# Tuning an antibody Fv against ADP-ribose pyrophosphatase

Target, ADP-ribose pyrophosphatase: MRRSPSLAVDIIILIGNKLVLIKRENEPFKDCFAIPGGFVEYGETVETAAIREAKEETGLDVKNLSFFRVYSDPDRDPRGHTISIVFNGEGKGIPKAGDDARELYLFDLDKIPDNLAFDHNKIIQDFFEKYKVG

Starting Fv, with heavy (HC) and light (LC) chains each numbered sequentially: VH: QVQLVQSGAEVKKPGSSVKVSCKASGYGATKIIIHWVRQAPGQGLEWMGVITHHLRYTDYNQRFKGRVTITADESTSTAYMELSSLRSEDTAVYYCARQDHLYYSLGYWGQGTLVTVSS VL: DIVMTQTPLSLSVTPGQPASISCRSSRSIVDRFSDNNPHWYLQKPGQSPQLLIYKDGENAIGVPDRFSGSGSGTDFTLKISRVEAEDVGVYYCSQKDQVSHTFGQGTKLEIK

Predicted starting complex, target first:
């Protein structure tokens, strides 16, 4: 009754024809690439969380933020049941890793790495299939 | 109902390896998160590691310094724990346990496998 | 590394009387996958551990209401309001940190 899944956002950020990924510094999936994102904080909308997490993790402002899809498999996160609300948008500004010393990478759409955290391979594949990019 | 059935007891010499199996049955057995926990005679519980095979993710207690390897075979719904370079201090009962994704707890446990390391 | 410290390590109780077991963590973990309350397990003689108390202090399915978990910060308590013969065994508190688990040393409960 009192238990609920955690709520996260992930943001597929494109700069031109490149995908923005971060490299995780902590377990789980330490040293794997990931879509920028984080947990929704109490009192904010999922759209506000997406813009905030994009700025915190990449230094980018996100234009044309658009809802893409919800990913809710109970087993997508080994820490516990986490639902992700995934957005996409265009990154503006100079990319800069966040204060948490995360590394930030820009990938050509035909060179996306295989070692993505969580279900992020599936998320990116689904996005490219829907919009016929990459 | 989830059930975890482990392989039988083993006697091993120091320096060798042991591989304990844990077969899961019941709903959702191929997409479960399995932890390994050991208990030396007269001692408490010690977490060894976890596998989430469908996410290609494992993590280990650093105390074992790379001596433990956890794997899984989705076709048989079986997880394995291998401990190498065995020492007498590794004599213990080894348990597998399933993580409950609603509560993040170890809700279902195997029967345990006694591994005895002696000359 | 978190360390979980249980007291007492052994407890002998007259049937029908209450029992209380303390668990102290070496640091507080504030984490959406942990509610700052440990899980509690019972290992009855000759058996595998079984879950008693979930995250957020809820009793597991089939666990009587005479069991309750409480506490905050680094100090936690498992209480049994009326000890019964089937309660004998070793009780463990456990704290989750992301994907890992750390157990206390255990508290053996016996009937006088």
């Amino acid at each position: 009754m009192r238990r609920s899944p955690s709520l996260a956002v992930d943001i597929i950020i494109l700069i031109g024809n490149k995908l923005v990924l971060i490299k995780r510094e902590n377990e789980p999936f330490k040293d794997c690439f990931a879509i920028p994102g984080g947990f929704v904080e109490y009192g904010e909308t999922v759209e506000t969380a997406a813009i905030r997490e994009a700025k915190e993790e990449t230094g980018l402002d996100v234009k044309n933020l658009s809802f893409f899809r919800v990913y809710s498999d109970p087993d997508r996160d080994p820490r516990g049941h986490t639902i992700s609300i995934v957005f996409n948008g265009e990154g503006k500004g100079i990319p800069k890793a966040g204060d948490d010393a995360r590394e930030l990478y820009l990938f050509d759409l035909d060179k996306i790495p295989d070692n993505l955290a969580f279900d992020h391979n599936k998320i990116i594949q689904d996005f490219f299939e829907k919009y016929k990019v990459g | 109902q989830v059930q975890l059935v482990q392989s039988g007891a083993e006697v091993k010499k120091p320096g060798s390896s042991v591989k304990v199996s844990c077969k899961a049955s019941g709903y959702g057995a191929t997409k479960i998160i399995i932890h390994w926990v050991r208990q030396a005679p007269g001692q408490g519980l010690e977490w060894m590691g976890v596998i989430t095979h469908h996410l290609r993710y494992t993590d280990y207690n650093q105390r074992f310094k790379g001596r433990v390897t956890i794997t899984a075979d989705e076709s048989t719904s079986t997880a394995y724990m291998e401990l190498s370079s065995l020492r007498s201090e590794d004599t213990a009962v080894y348990y597998c346990a399933r993580q409950d994704h609603l509560y993040y707890s170890l809700g279902y446990w195997g029967q345990g496998t006694l591994v005895t390391v002696s000359s | 590394d978190i360390v979980m410290t249980q007291t007492p390590l052994s407890l002998s109780v007259t049937p029908g009387q209450p029992a209380s077991i303390s668990c102290r963590s070496s640091r507080s973990i504030v984490d959406r996958f942990s509610d700052n309350n440990p899980h509690w397990y019972l290992q009855k003689p000759g058996q595998s551990p079984q879950l008693l108390i979930y995250k957020d202090g809820e009793n597991a399915i089939g666990v009587p209401d005479r069991f309750s978990g409480s506490g905050s910060g680094t100090d936690f308590t498992l209480k049994i309001s009326r000890v019964e013969a089937e309660d004998v065994g070793v009780y463990y508190c456990s704290q989750k940190d992301q994907v890992s688990h750390t157990f206390g040393q255990g508290t053996k409960l016996e009937i006088k």

All structures and shifts in binding described here are computed predictions, not measurements.

## Trial 1

With HC Leu55Tyr, HC Tyr57Gly and LC Arg32Asn, predicted affinity falls sharply from the starting design, our first reference. In that design, HC Leu55 nestles among target Phe29, Arg76, Asp77, Pro78 and Phe118. HC Tyr57 hydrogen-bonds to target Glu27 and lies against Pro28, Phe29 and Pro78, while LC Arg32 rests on target Ser6 and Phe39.

The variant has no reliable modelled pose. Glycine cannot replace a ring's packing, and tyrosine may crowd the leucine's site, but the effects cannot be separated.

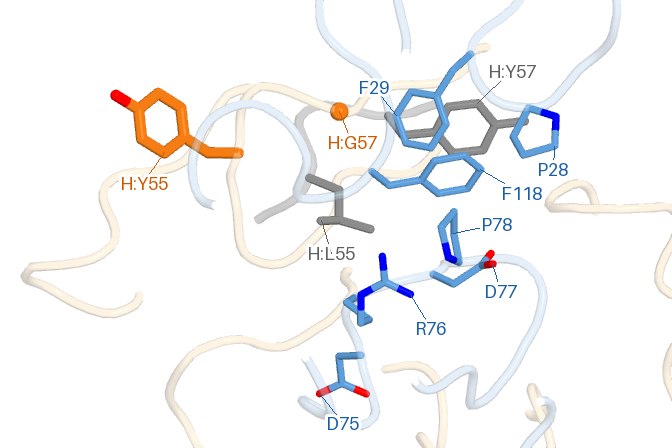
HC Leu55Tyr and Tyr57Gly near target Phe29, Pro78 and Phe118, with old side chains gray, new ones orange and target residues blue. Only one of the repeated predictions is pictured each time, with dashes for its possible hydrogen bonds; the text goes by what most predictions agree on, which may be fewer bonds.

## Trial 2

HC Tyr103Trp plus HC Tyr104Leu gives a predicted loss. In the reference, these CDR-H3 tyrosines lean on target Arg3 and on Gly80 and His81, respectively. The variant's placement is uncertain, so poorer shape matching is only a guess.

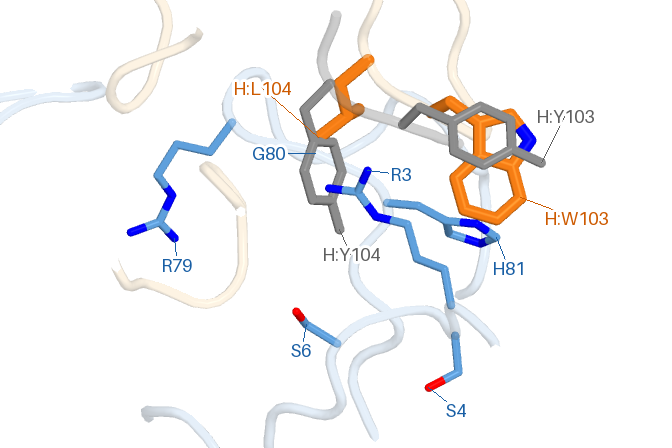
HC Tyr103Trp and Tyr104Leu with target Arg3, Gly80 and His81.

## Trial 3

Combining HC His54Gln and LC Arg32Phe makes predicted binding much weaker. HC His54 normally hydrogen-bonds to the backbone of target Asp75. Glutamine may not reproduce that geometry, and a rigid phenyl ring may fit target Ser6 and Phe39 less well than flexible arginine. No dependable pose emerges to check either idea.

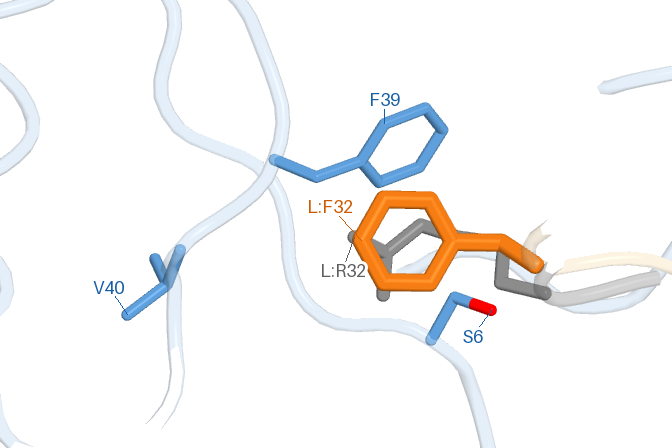
LC Arg32Phe beside target Ser6, Phe39 and Val40.

## Trial 4

HC Asp100Ser alone is predicted to be harmful. This CDR-H3 aspartate has no persistent target contact, and the variant cannot be placed with confidence, so contacts do not explain the result.

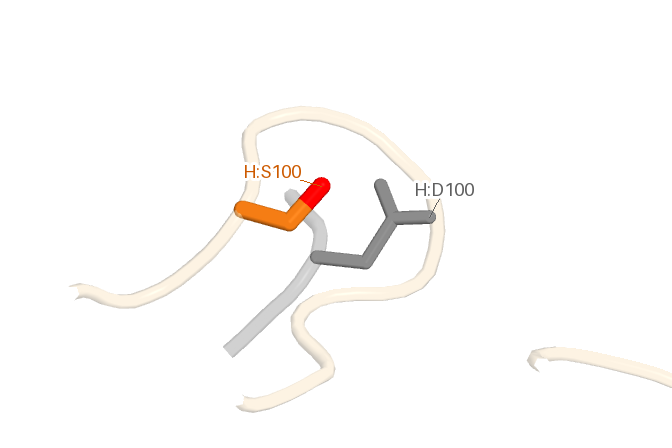
HC Asp100Ser, with no target residue near enough to draw.

## Trial 5

For LC Lys96Asp, the predicted effect is strongly negative. The CDR-L3 lysine hydrogen-bonds to the backbone of target Arg79. Aspartate is shorter, oppositely charged and unable to donate that bond, a likely explanation even though the new pose is unresolved.

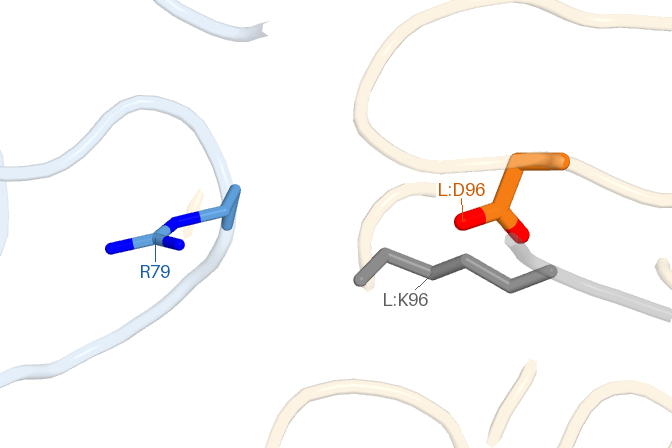
LC Lys96Asp next to target Arg79.

## Trial 6

HC Gly107Ala brings a predicted gain and becomes the reference. Neither residue steadily touches the target. Elsewhere, however, HC Lys31 now packs against target Asp75 and forms a salt bridge with it, and HC His101 hydrogen-bonds to the same aspartate. Alanine restricts the backbone more than glycine, so it may settle CDR-H3 into a more useful shape.

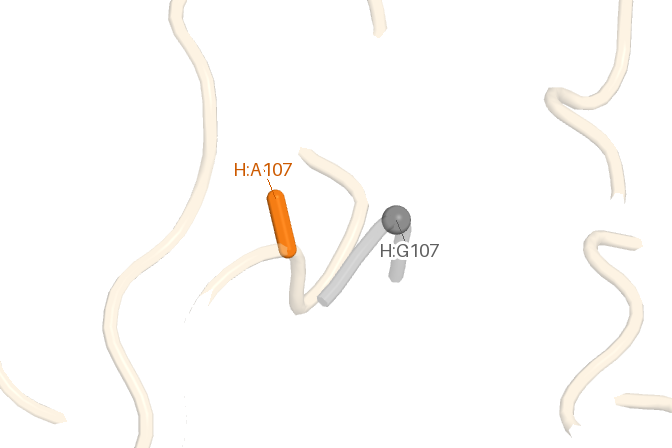
HC Gly107Ala, with no target residue within drawing range.

## Trial 7

Predicted affinity rises with HC Thr52Val and HC Tyr104Phe, and both carry forward. Valine, like threonine, only grazes target Pro78. HC Phe104 gives up the tyrosine's hydrogen bond to the target Pro74 backbone but keeps its packing along Pro78, Arg79 and Gly80. HC Leu102 also stops packing against target Arg3.

The hydroxyl at 104 appears dispensable, though the contacts do not show why the pair helps.

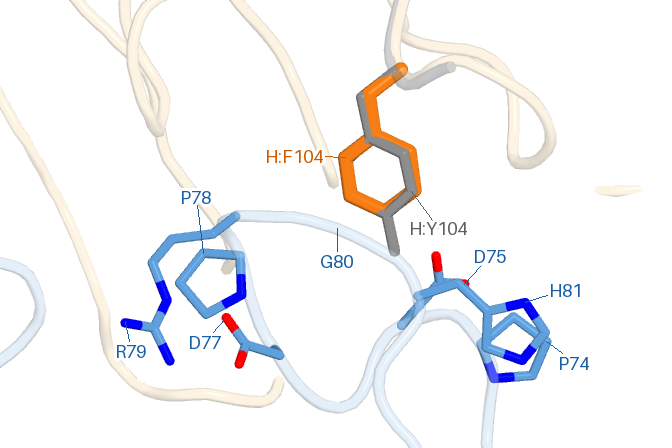
HC Tyr104Phe beside target Pro74, Pro78, Arg79 and Gly80.

## Trial 8

LC Arg32Tyr, LC Phe33Met and LC Lys55His together weaken predicted binding. LC Tyr32 keeps target Phe39 and adds Ser6, LC 55 stays at the fringe near target Arg3, and HC Phe104 picks up target His81. The clearest cost is at LC 33, where phenylalanine covers target Phe39, Arg79 and Gly80 but methionine merely brushes Ser4. That lost packing may outweigh the additions.

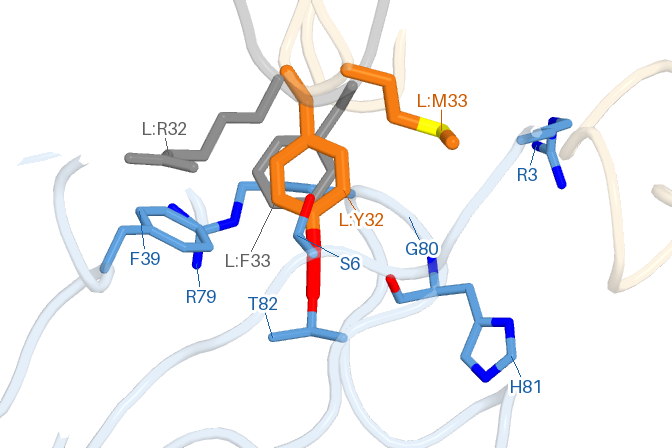
LC Phe33Met and Arg32Tyr near target Ser6, Phe39, Arg79 and Gly80.

## Trial 9

The predicted effect of HC His101Tyr with LC Phe33Met is negative. HC Tyr101 retains the hydrogen bond to target Asp75 and adds packing on Pro74 and Asp75. This time LC Met33 keeps the phenylalanine's partners, while LC Lys55 sits close to target Arg3, which is also positive.

That repulsion may contribute. Methionine could also be a poorer match than a flat ring even when it makes contact, but neither trial tests it alone.

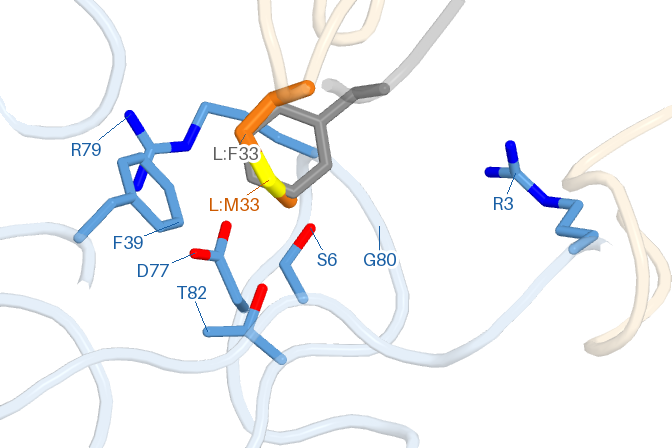
LC Phe33Met with target Phe39, Arg79 and Gly80.

## Trial 10

HC Val52Phe, HC Asp100Ser and LC Asp97Leu yield stronger predicted binding, and all enter the reference. HC Phe52 packs against target Pro78, which valine scarcely reached, while HC Leu55 loses touch with target Asp77. HC 100 and LC 97 have no lasting target contact before or after.

Aromatic rings stack well on proline, making Phe52 a plausible but unisolated contributor. Asp100Ser was a predicted loss alone in trial 4, so it may be tolerated here rather than useful.

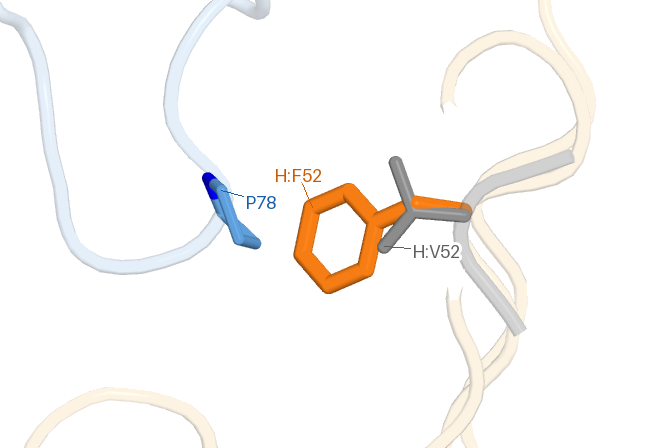
HC Val52Phe beside target Pro78.

## Trial 11

HC Ser105Ala is predicted to be harmless but no improvement, so serine stays. Neither side chain consistently meets the target, which fits the indifference.

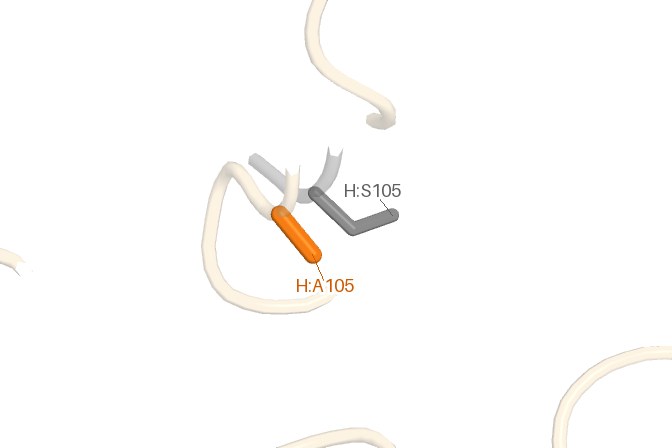
HC Ser105Ala, with no target residue close enough to show.

## Trial 12

HC Phe52Tyr, HC Phe104Trp and HC Ser105Glu leave predicted affinity about level, and the reference stands. HC Tyr52 still packs on target Pro78 and adds a hydrogen bond to its backbone. HC Trp104 keeps target Gly80 but trades Pro78 and Arg79 for His81. HC Glu105 stays out of contact.

Elsewhere, HC His101 packs on target Asp75 and the HC Leu102 backbone bonds to target Arg3, but HC Asp59 nears the like-charged target Glu27. These shifts may cancel.

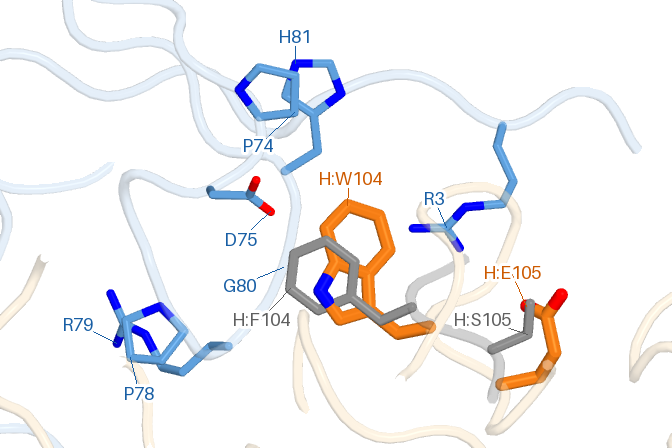
HC Phe104Trp and Ser105Glu with target Pro78, Arg79, Gly80 and His81.

## Trial 13

HC Leu55Asp and HC Tyr103Asp produce a large predicted loss. The leucine fills a site lined by target Phe29, Arg76, Pro78 and Phe118, and the tyrosine lies against target Arg3. No trustworthy pose results. Burying a carboxylate among largely nonpolar groups is probably costly, and aspartate at 103 sacrifices the ring's surface despite complementing arginine's charge.

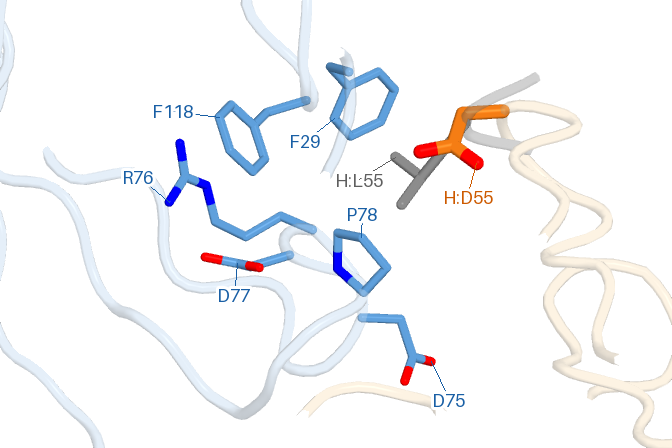
HC Leu55Asp, overlaid on the reference pose, near target Phe29, Arg76, Pro78 and Phe118.

## Trial 14

Predicted affinity drops steeply with HC Lys31Tyr, HC His54Lys and HC Phe104Asp. HC Lys31's salt bridges to target Asp73 and Asp75 vanish, as does HC His54's bond to the Asp75 backbone, and neither replacement finds a steady partner. HC Asp104 abandons target Pro78, Arg79 and Gly80 for a salt bridge with Arg3. That bridge and new HC His101 packing on target Asp75 apparently cannot compensate.

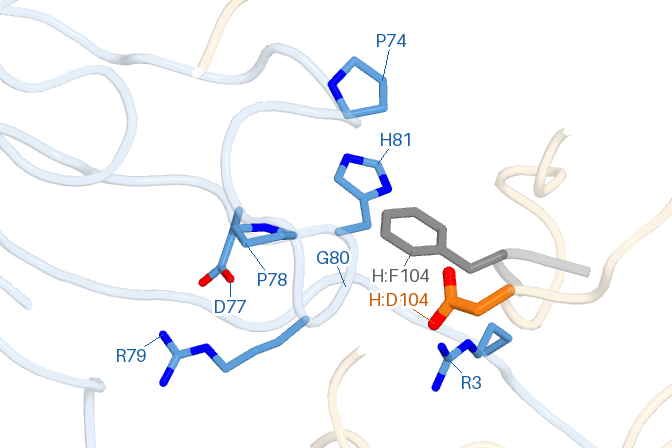
HC Phe104Asp with target Arg3, Pro78, Arg79 and Gly80.

## Trial 15

HC Phe52Tyr, HC Tyr103Arg and LC Arg32Gly are predicted to be very harmful together. HC Tyr52 contacts target Pro78 as in trial 12. HC Arg103 still packs on target Arg3, but now pairs positive with positive. LC Gly32 gains a backbone hydrogen bond to that arginine while losing target Ser6 and Phe39.

HC Phe104 also shifts from target Arg79 toward His81, and LC Phe33 loses target Gly80. Repulsion and lost packing are the likely causes.

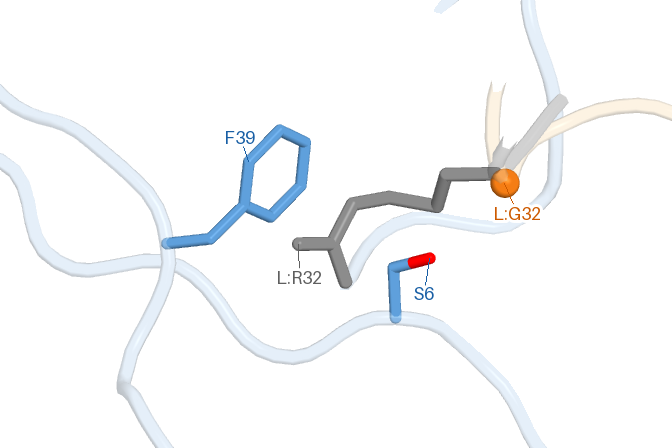
LC Arg32Gly beside target Ser6 and Phe39.

## Trial 16

With HC Lys31Tyr, HC Tyr57Ile and HC Tyr103Trp, predicted binding is far weaker. The model cannot settle on a pose, so the explanation is tentative. Tyrosine at 31 lacks the charge to pair with target Asp73 and Asp75, isoleucine cannot hydrogen-bond to target Glu27, and tryptophan may sit differently against target Arg3.

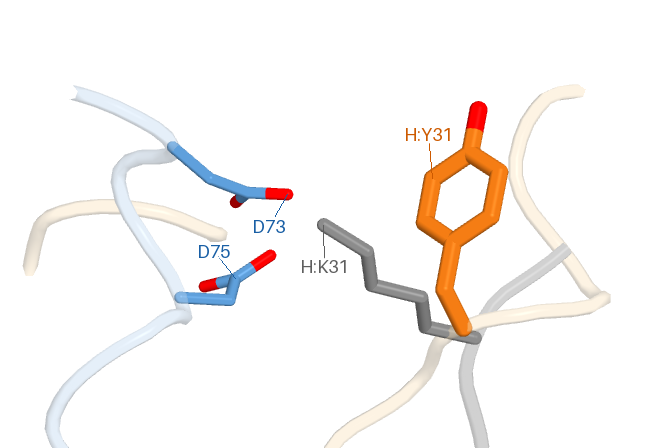
HC Lys31Tyr, overlaid on the reference pose, with target Asp73 and Asp75.

## What the predictions favor

The best design comes from trial 10: VH: QVQLVQSGAEVKKPGSSVKVSCKASGYGATKIIIHWVRQAPGQGLEWMGVIFHHLRYTDYNQRFKGRVTITADESTSTAYMELSSLRSEDTAVYYCARQSHLYFSLAYWGQGTLVTVSS VL: DIVMTQTPLSLSVTPGQPASISCRSSRSIVDRFSDNNPHWYLQKPGQSPQLLIYKDGENAIGVPDRFSGSGSGTDFTLKISRVEAEDVGVYYCSQKLQVSHTFGQGTKLEIK

It carries HC Thr52Phe, Asp100Ser, Tyr104Phe and Gly107Ala, plus LC Asp97Leu. Its modelled interface is confident, and its predicted binding is much stronger than the start's.

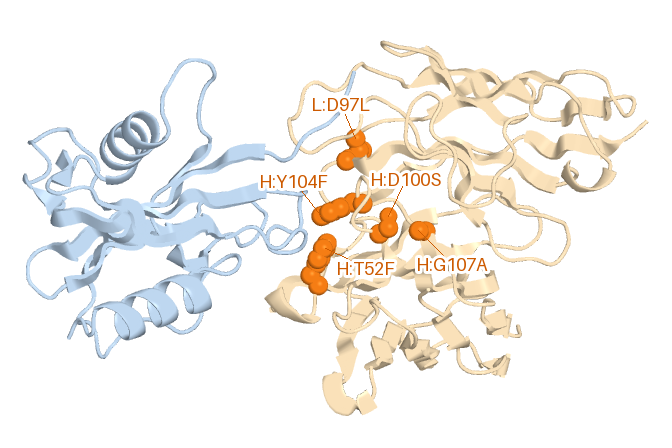
The final complex, with the target pale blue, the binder pale orange and side chains differing from the start as orange spheres.

The predictions favor a binder that grips the target loop from Asp73 to Gly80. Its acidic end suits a positive side chain at HC 31, while HC His54 and LC Lys96 bond to the backbone at target Asp75 and Arg79. Around target Pro78 and neighboring Phe29, they favor aromatic rings at HC 52, 57 and 104 and leucine at HC 55, with HC Tyr57 also bonding to target Glu27. LC Arg32 and Phe33 cover target Phe39, and HC Tyr103 rests on target Arg3. Away from the contact surface, alanine is preferred over glycine at HC 107, the only predicted gain traced to a single change.

The predictions argue against aspartate at LC 96. On the weaker evidence of combined changes, also avoid acids at HC 55 and 104, glycine in place of packing side chains, and extra positive charge beside target Arg3.